# Side-chain replacements in a nanobody designed against an HPt domain

The target was a histidine-containing phosphotransfer (HPt) domain-containing protein from Ruminobacter.

Target sequence: MITDIVNIKYVNEFVSIAGKGPICEGIDMFLNSVEDYLGNCMSYFNKNGFEEAGKELHKIKGAASSIGLTRVSSKAKEIELELLKERDSYALNSRIIELREDILADTKELRNFVMTLSGM

Starting nanobody, numbered sequentially along the chain: EVQLVESGGGLVEAGGSLRLSCVASGLTSSNIVMAWFRQVPGQEREFVSHISWRDGSTYYADSVKGRFTISRDNAKNAMYLQMNELKPDDTAVYYCAAGEFRFDGGVLTLDPVFWGQGTQVTVSS

Computed backbone of the complex, before any changes:
Amino acid sequence: MITDIVNIKYVNEFVSIAGKGPICEGIDMFLNSVEDYLGNCMSYFNKNGFEEAGKELHKIKGAASSIGLTRVSSKAKEIELELLKERDSYALNSRIIELREDILADTKELRNFVMTLSGM
Amino acid sequence: EVQLVESGGGLVEAGGSLRLSCVASGLTSSNIVMAWFRQVPGQEREFVSHISWRDGSTYYADSVKGRFTISRDNAKNAMYLQMNELKPDDTAVYYCAAGEFRFDGGVLTLDPVFWGQGTQVTVSS
């Protein structure tokens, strides 16, 4: 369901006031930054910088939430909390790969949804 | 302090015209966005029209497209809604909304969002 991927109410309200431009710009900025956030997370984790690794996921959570990416934001939060409990590098890498795939898929869904709003 | 003042509402016969104004004070950014909404008591607020301060692009709800025209006067920080061929279904309180968007550390915000007090438009049959 798109409602699990995108906060439809939030995006509708935002676009009603601000237009499509800011959300589309936010998608582009997110995609341009996400590889750095994910790479930094793994780098800090491998050096036992667990707090720093968690902060990188917090950045993903905040940026995703601000453009209405519900699933991505929730998954980033889940991984952040898992870092406090589980210190297995293989498990974290698996979760990061999954998150990256969701980011790519869900930004596409969000962009498609935003493109449909101007016809209202 | 940001203030939005709507004016231009009133009573008009079907087929008539009205021009709404919204004057904003206290907004100074190039990232200002403004829109018109309307609300009938007991119903949800309905989007009417939006104009982008950045590129001047306009958007209209399907119910008003071709009849309403949104415009702006940057020198006066004013937004206008020209309403032609008015119908009884256009009867509502019309609200101006304004905000400023920004990116803070990759986080997009539309903050603060301000609303006017509204202006009544009544279209008689």

All structures and binding effects were computational predictions, with no experimental measurements behind them.

## 1. Tyr59Leu/Phe103Val/Leu110Val

In the starting design, which served as the first template, Tyr59 of CDR2 grazed the target's Lys20. In CDR3, Phe103 rested against target Glu25, Gly26 and Met29, and Leu110 against Phe14, Ile17 and Ala18. The predicted outcome of replacing all three was a large loss, and the template was retained. The variant could not be placed reliably on the target. Each side chain had shrunk, which probably removed nonpolar contact, although no single replacement could be blamed.

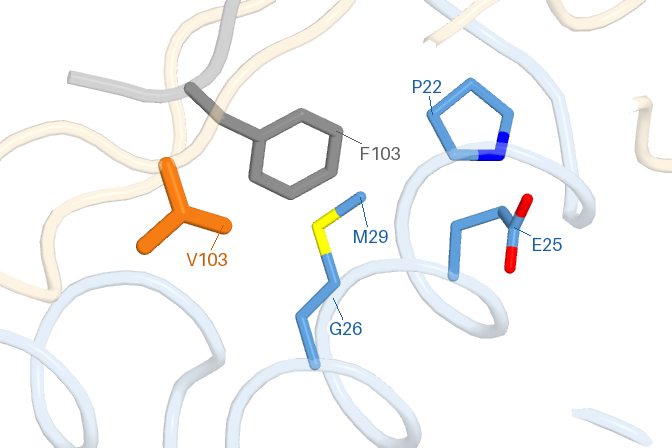
Phe103Val near target Pro22, Glu25, Gly26 and Met29, with the old side chain gray, the new one orange and target residues blue. Each close-up shows one of several predicted models, with close polar atoms joined by dashes; some don't hold up in repeat predictions, and the text doesn't count them.

## 2. Leu110Asn

This step changed only Leu110, the binder's contact with target Phe14, Ile17 and Ala18. The variant was expected to bind far less avidly and was discarded. No dependable binding mode emerged. Asparagine is close to leucine in size, but its amide needs hydrogen-bond partners, which these nonpolar side chains presumably could not supply.

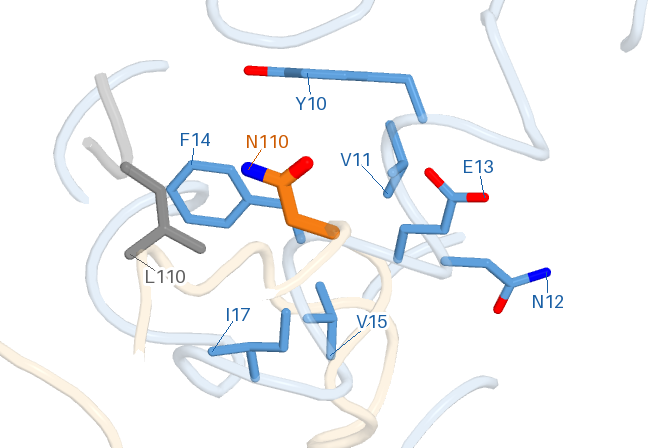
Leu110Asn, overlaid on the earlier pose, near target Phe14, Val15 and Ile17.

## 3. His50Tyr/Arg54Phe/Val107Gln

In CDR2, His50 lay along target residues 17 to 19 and hydrogen-bonded to the backbone of Ile17 and Gly19, while Arg54 formed a salt bridge with Glu25. Val107 of CDR3 touched target Gly62. Placed in the template, the replacements shifted predicted binding very unfavorably and were dropped. The variant's position on the target was uncertain. Phenylalanine cannot form a salt bridge, and tyrosine may have been too long for histidine's backbone bonds, but these effects were not separated.

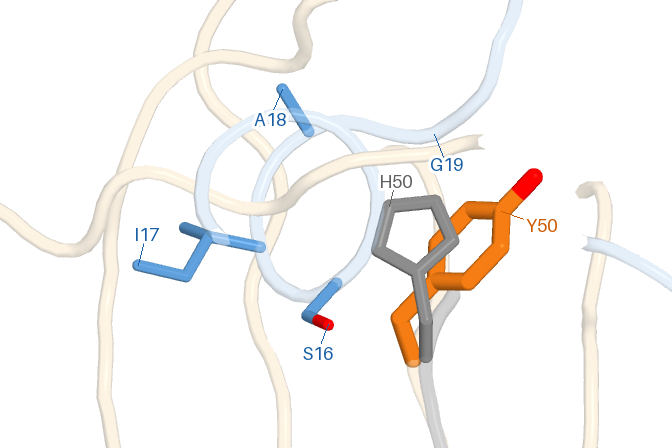
His50Tyr, overlaid on the earlier pose, beside target Ser16, Ile17, Ala18 and Gly19.

## 4. Tyr59Phe/Gly99Ile/Gly106Ala

Binder Tyr59 only brushed target Lys20. In CDR3, Gly99 had no consistent partner, and Gly106 lightly touched target Ala63 and Ser66. The computed outcome was a gain, and this variant became the template. Phe59 settled against target Lys20 and Gly119, Ile99 reached Ile17, and Ala106 met Met29. Binder Phe101 also gained contact with Glu25, while Leu110 lost Ile17. Adding nonpolar contact at underused positions probably helped, though the credit belonged to the set.

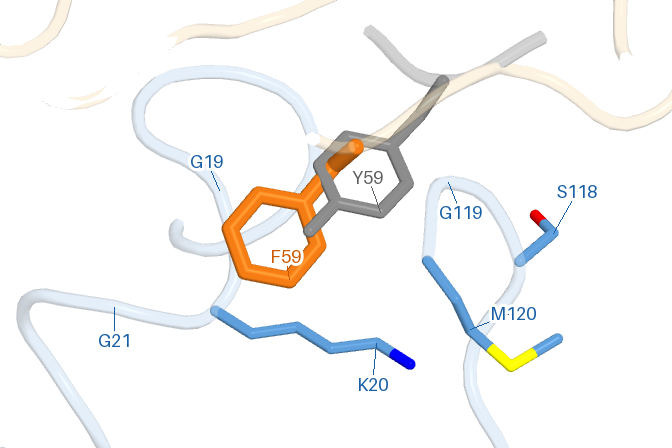
Tyr59Phe near target Lys20, Ser118, Gly119 and Met120.

## 5. Gly105Phe/Leu108Phe

In CDR3, Gly105 skimmed target Met29 and Tyr37. Leu108 sat among target Phe14, Ile23 and Ile67, its backbone hydrogen-bonded to Ser66. With both replaced, the binder was predicted to hold the target far less avidly, so the template stood. No credible complex was obtained. The hydrophobic site around Leu108 may have been too tight for a ring, or the loop may not have accommodated one at 105.

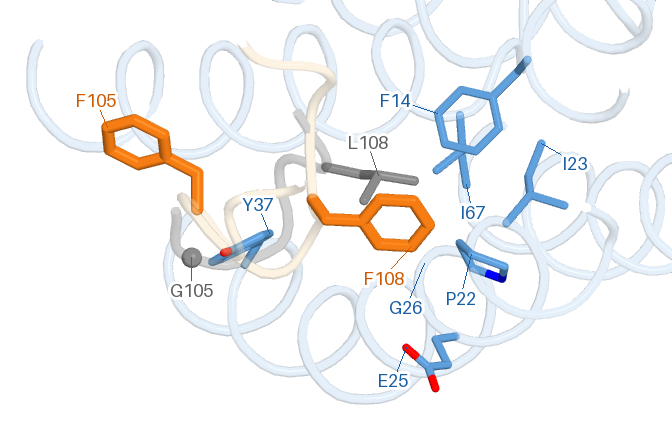
Leu108Phe and Gly105Phe near target Phe14, Ile23, Tyr37 and Ile67.

## 6. Ile99Leu/Leu110Met

Binder Ile99 contacted target Ile17, and Leu110 contacted Phe14 and Ala18. The pair shifted modelled binding sharply for the worse and was rejected. Leu99 reached both Ile17 and Ala18, but Met110 kept only Phe14. Binder His50 lost its bond to the Ile17 backbone, and Ala106 left Met29. Both replacements were hydrophobic, which suggested that shape mattered here as well as polarity.

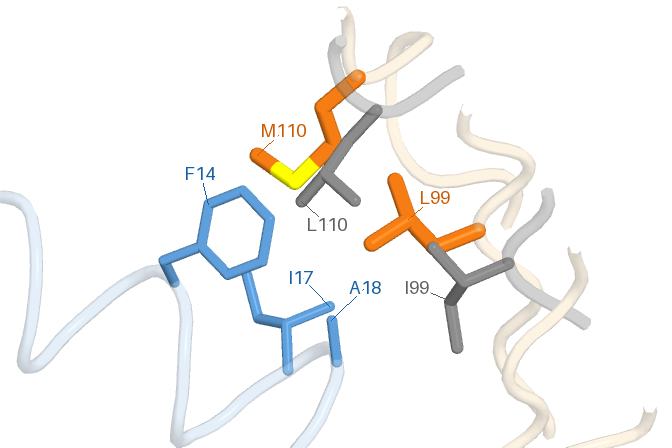
Leu110Met and Ile99Leu beside target Phe14, Ile17 and Ala18.

## 7. Val107Leu

Binder Val107 lay against target Gly62 and Ala63. Relative to the template, the predicted outcome was essentially a wash, and valine stayed. Leu107 made only glancing contact, while neighboring Ala106 traded target Met29 for Phe30 and Tyr37. The loop appeared to rearrange its contacts without net benefit.

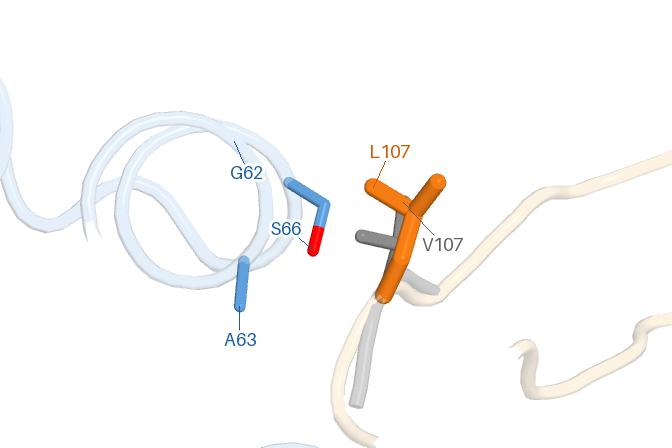
Val107Leu near target Gly62, Ala63 and Ser66.

## 8. Phe101Tyr

Phe101 of CDR3 rested on target Pro22 and Glu25. With tyrosine there, the binder was predicted to bind more avidly, and the variant became the template. Tyr101 kept both contacts and added a hydrogen bond to Glu25. The likely advantage was a hydroxyl offered to a nearby carboxylate without giving up the ring.

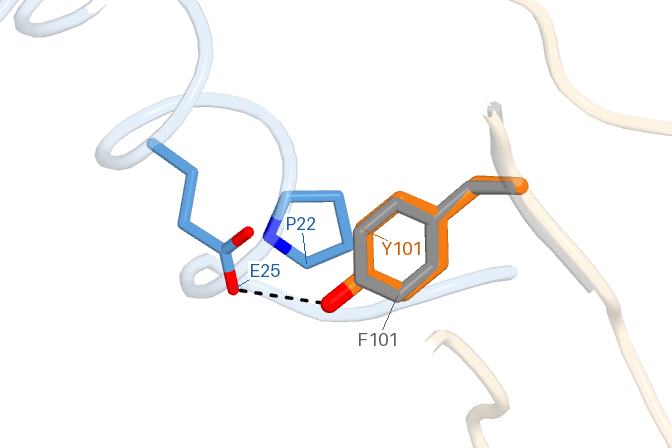
Phe101Tyr beside target Pro22 and Glu25.

## 9. Arg54Lys

Binder Arg54 formed the salt bridge with target Glu25. Lysine left computed binding about where it was and was not adopted. Lys54 made the same bridge, suggesting that positive charge mattered more than the group carrying it.

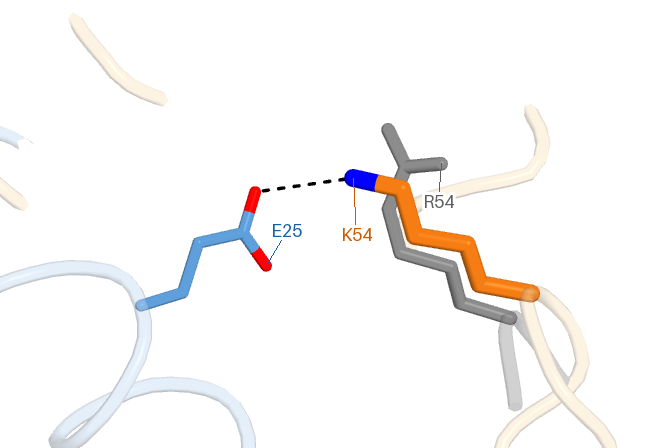
Arg54Lys beside target Glu25.

## 10. Phe59Tyr/Phe103Tyr

In this template, binder Phe59 touched target Ser118 and Met120, and Phe103 covered Glu25, Gly26 and Met29. The predicted outcome of adding both hydroxyls was a loss, so neither was kept. Tyr59 held its contacts and added Gly119. Tyr103 hydrogen-bonded to Glu25 and the Pro22 backbone but left Gly26, while binder Tyr101 lost its hold on Glu25. The tyrosines at 101 and 103 may have competed for that carboxylate, although an effect of Tyr59 could not be excluded.

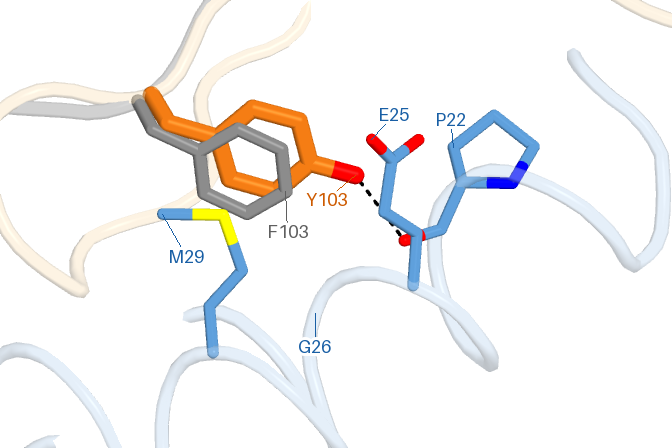
Phe103Tyr near target Pro22, Glu25, Gly26 and Met29.

## 11. Val33Tyr/His50Leu/Leu108Asp

Val33 of CDR1 touched target Ala18 and Pro22, His50 lay on Ala18 and Gly19, and Leu108 was surrounded by Phe14, Pro22, Ile23 and Ile67. The variant was expected to bind much less avidly and was set aside. It adopted no trustworthy pose. Burying a charge at 108 was a plausible cause, as were added bulk at 33 and the loss of a polar ring at 50.

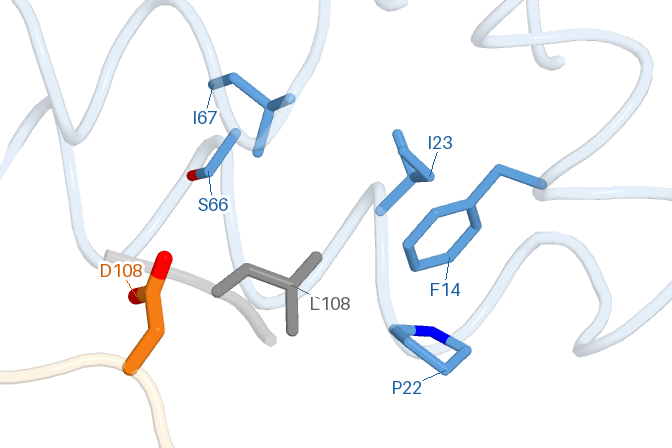
Leu108Asp, overlaid on the earlier pose, among target Phe14, Pro22, Ile23, Ser66 and Ile67.

## 12. Ile99Met/Ala106Val

Binder Ile99 touched target Ile17, and Ala106 touched Met29. Together the replacements shifted predicted binding very unfavorably, leaving the template in place. Met99 added target Ala18 and Val106 added Tyr37 and Ala63, while binder Tyr101 lost some contact with Glu25. The contacts did not explain so large a loss, though a branched side chain at 106 may have strained the loop.

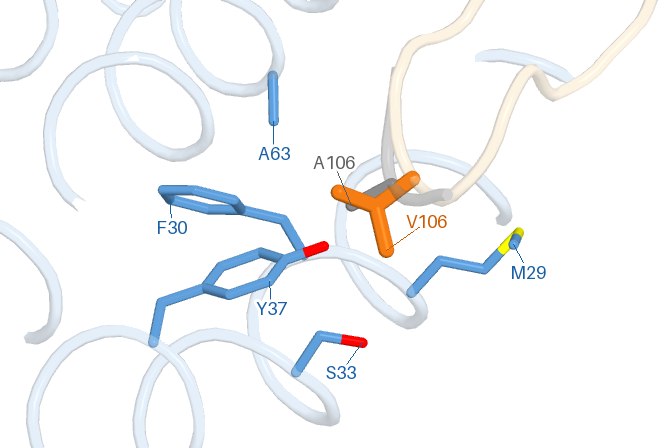
Ala106Val near target Met29, Phe30, Ser33, Tyr37 and Ala63.

## 13. Ser52Leu/Val113Ile

Ser52 of CDR2 had no regular target contact, and Val113 of CDR3 only just reached target Ile17. The modelled outcome was a gain, and both replacements entered the template. Leu52 lay against target Gly21, and Ile113 engaged Ile17, which binder Ile99 released. Framework Phe47 gained target Ser16 and Gly119, and Phe59 gained Val15. The longer nonpolar side chains probably filled gaps, though neither was tested alone.

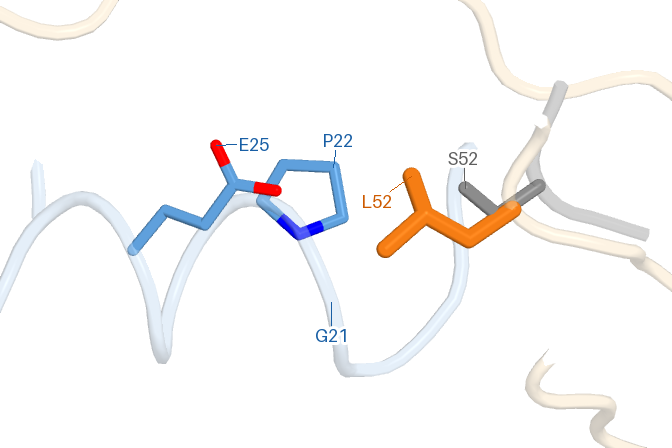
Ser52Leu near target Gly21, Pro22 and Glu25.

## 14. Phe59Tyr/Phe103Leu

Binder Phe59 now touched target Val15, Lys20, Ser118 and Gly119, while Phe103 still spanned Glu25, Gly26 and Met29. The variant was predicted to bind less avidly and was not kept. Tyr59 retained only Lys20 and Gly119, Leu103 retained only Glu25, and binder Phe47 lost Ser16 and Gly119. A flat ring probably covered the helix at Gly26 better than leucine did, but Tyr59 may have shared the cost.

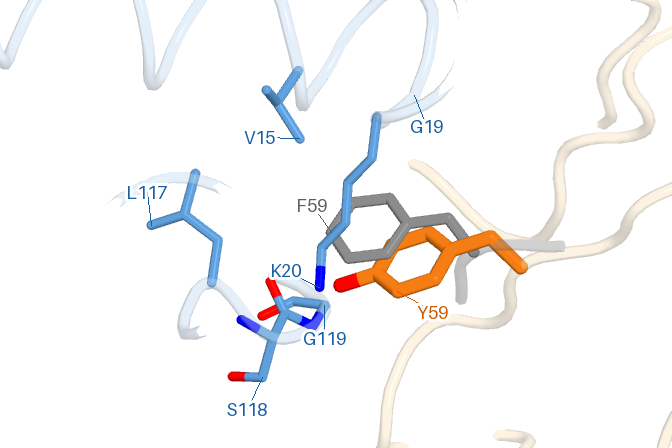
Phe59Tyr near target Val15, Lys20, Ser118 and Gly119.

## 15. His50Gln/Ala106Ile

Binder His50 hydrogen-bonded to the backbone of target Ser16 and Ile17 and lay along residues 17 to 19. Ala106 touched target Met29 and Tyr37, bonding to the latter through its own backbone. The replacements moved computed binding strongly in the unfavorable direction and were discarded. Gln50 made only a bond to the Ala18 backbone. Ile106 spread onto target Phe30, Ser33 and Ala63 but lost its bond to Tyr37. The wider contact apparently did not compensate for the missing histidine ring and the altered hydrogen bonds.

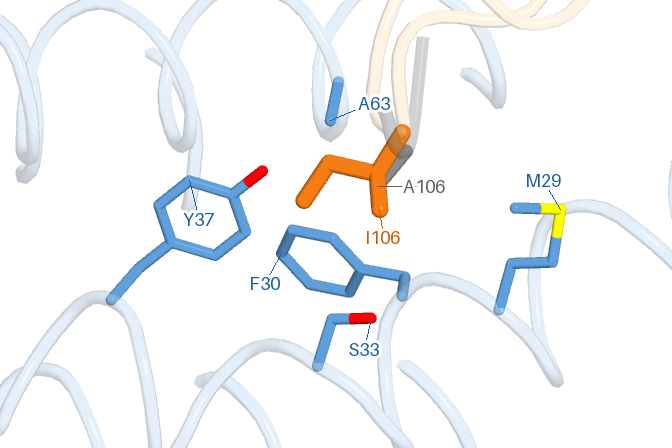
Ala106Ile near target Met29, Phe30, Ser33, Tyr37 and Ala63.

## 16. Gly105Asn

Binder Gly105 made only faint contact with target Met29 and Tyr37. The predicted outcome was neither gain nor loss, and glycine remained. Asn105 touched the target's Lys59 and bonded through its backbone to Tyr37. These contacts may have been too exposed to solvent to contribute much.

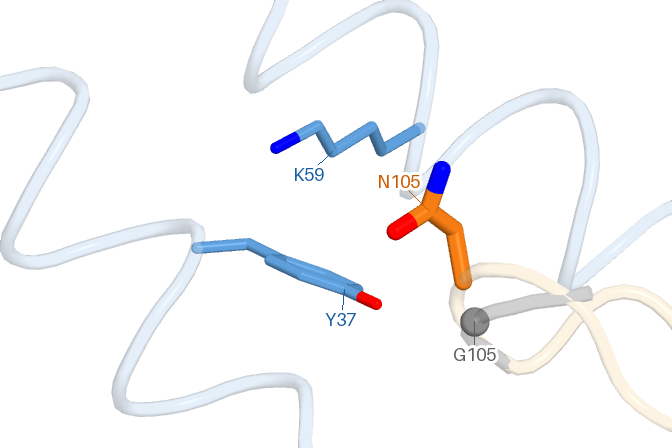
Gly105Asn near target Tyr37 and Lys59.

## 17. Arg54Lys/Tyr101Phe/Ala106Gly

Binder Arg54 and Tyr101 both bonded to target Glu25, while Ala106 engaged Met29 and Tyr37. The variant was expected to bind much as before, and the template was unchanged. Lys54 kept the salt bridge and lay against Glu25, Phe101 lacked the hydrogen bond, and Gly106 made only slight contact. The contacts did not clearly explain this tolerance, which suggested that the hydroxyl's benefit in step 8 depended on its surroundings.

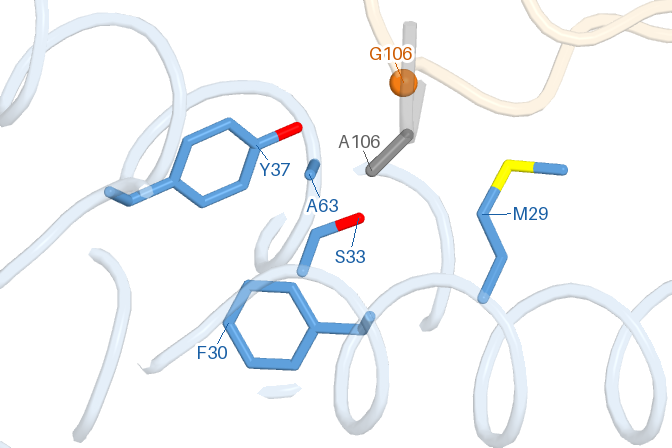
Ala106Gly near target Met29, Phe30, Ser33, Tyr37 and Ala63.

## What the predictions favored

The best design was the template from step 13, carrying Ser52Leu/Tyr59Phe/Gly99Ile/Phe101Tyr/Gly106Ala/Val113Ile. Its interface was modelled with confidence, and it was predicted to bind far better than the starting nanobody.

Final sequence: EVQLVESGGGLVEAGGSLRLSCVASGLTSSNIVMAWFRQVPGQEREFVSHILWRDGSTFYADSVKGRFTISRDNAKNAMYLQMNELKPDDTAVYYCAAIEYRFDGAVLTLDPIFWGQGTQVTVSS

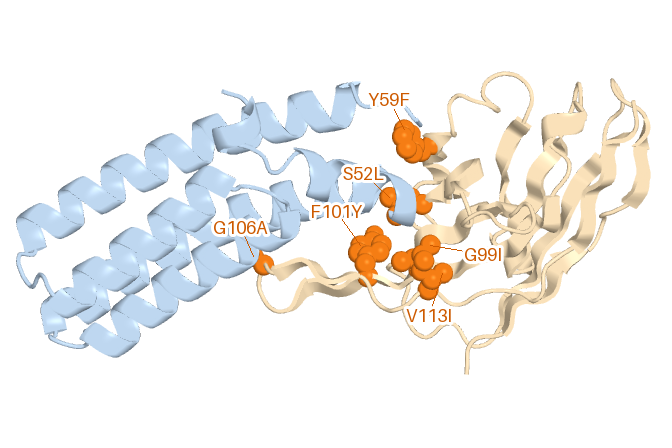
The final complex, with the target pale blue, the binder pale orange and side chains that differ from the start as orange spheres.

The predictions favored close-fitting nonpolar side chains over the target's hydrophobic surface. Binder Leu108 sat among target Phe14, Pro22, Ile23 and Ile67, and Leu110 met Phe14 and Ala18. Around them, the binder's Ile113 covered target Ile17, Leu52 covered Gly21, and Phe59 reached Val15, Lys20 and the C-terminal residues. Binder Phe103 supplied a flat ring over Gly26 and Met29.

The favored polar groups had specific partners: binder His50 bonded to the target backbone at Ser16 and Ile17, and arginine or lysine at 54 paired with Glu25. Tyrosine at 101 also bonded to Glu25, although phenylalanine was tolerated in one combination. Position 106 was best kept small, whereas 105 accepted asparagine and 107 accepted leucine.

The clearest thing to avoid was a polar side chain at 110. Every variant that replaced His50, Ile99, Phe103 or Leu108, restored tyrosine at 59, or put a branched residue at 106 also lost predicted binding, although those replacements were tested only in combinations. Additional contacts alone did not ensure a predicted gain, particularly when existing ones were displaced.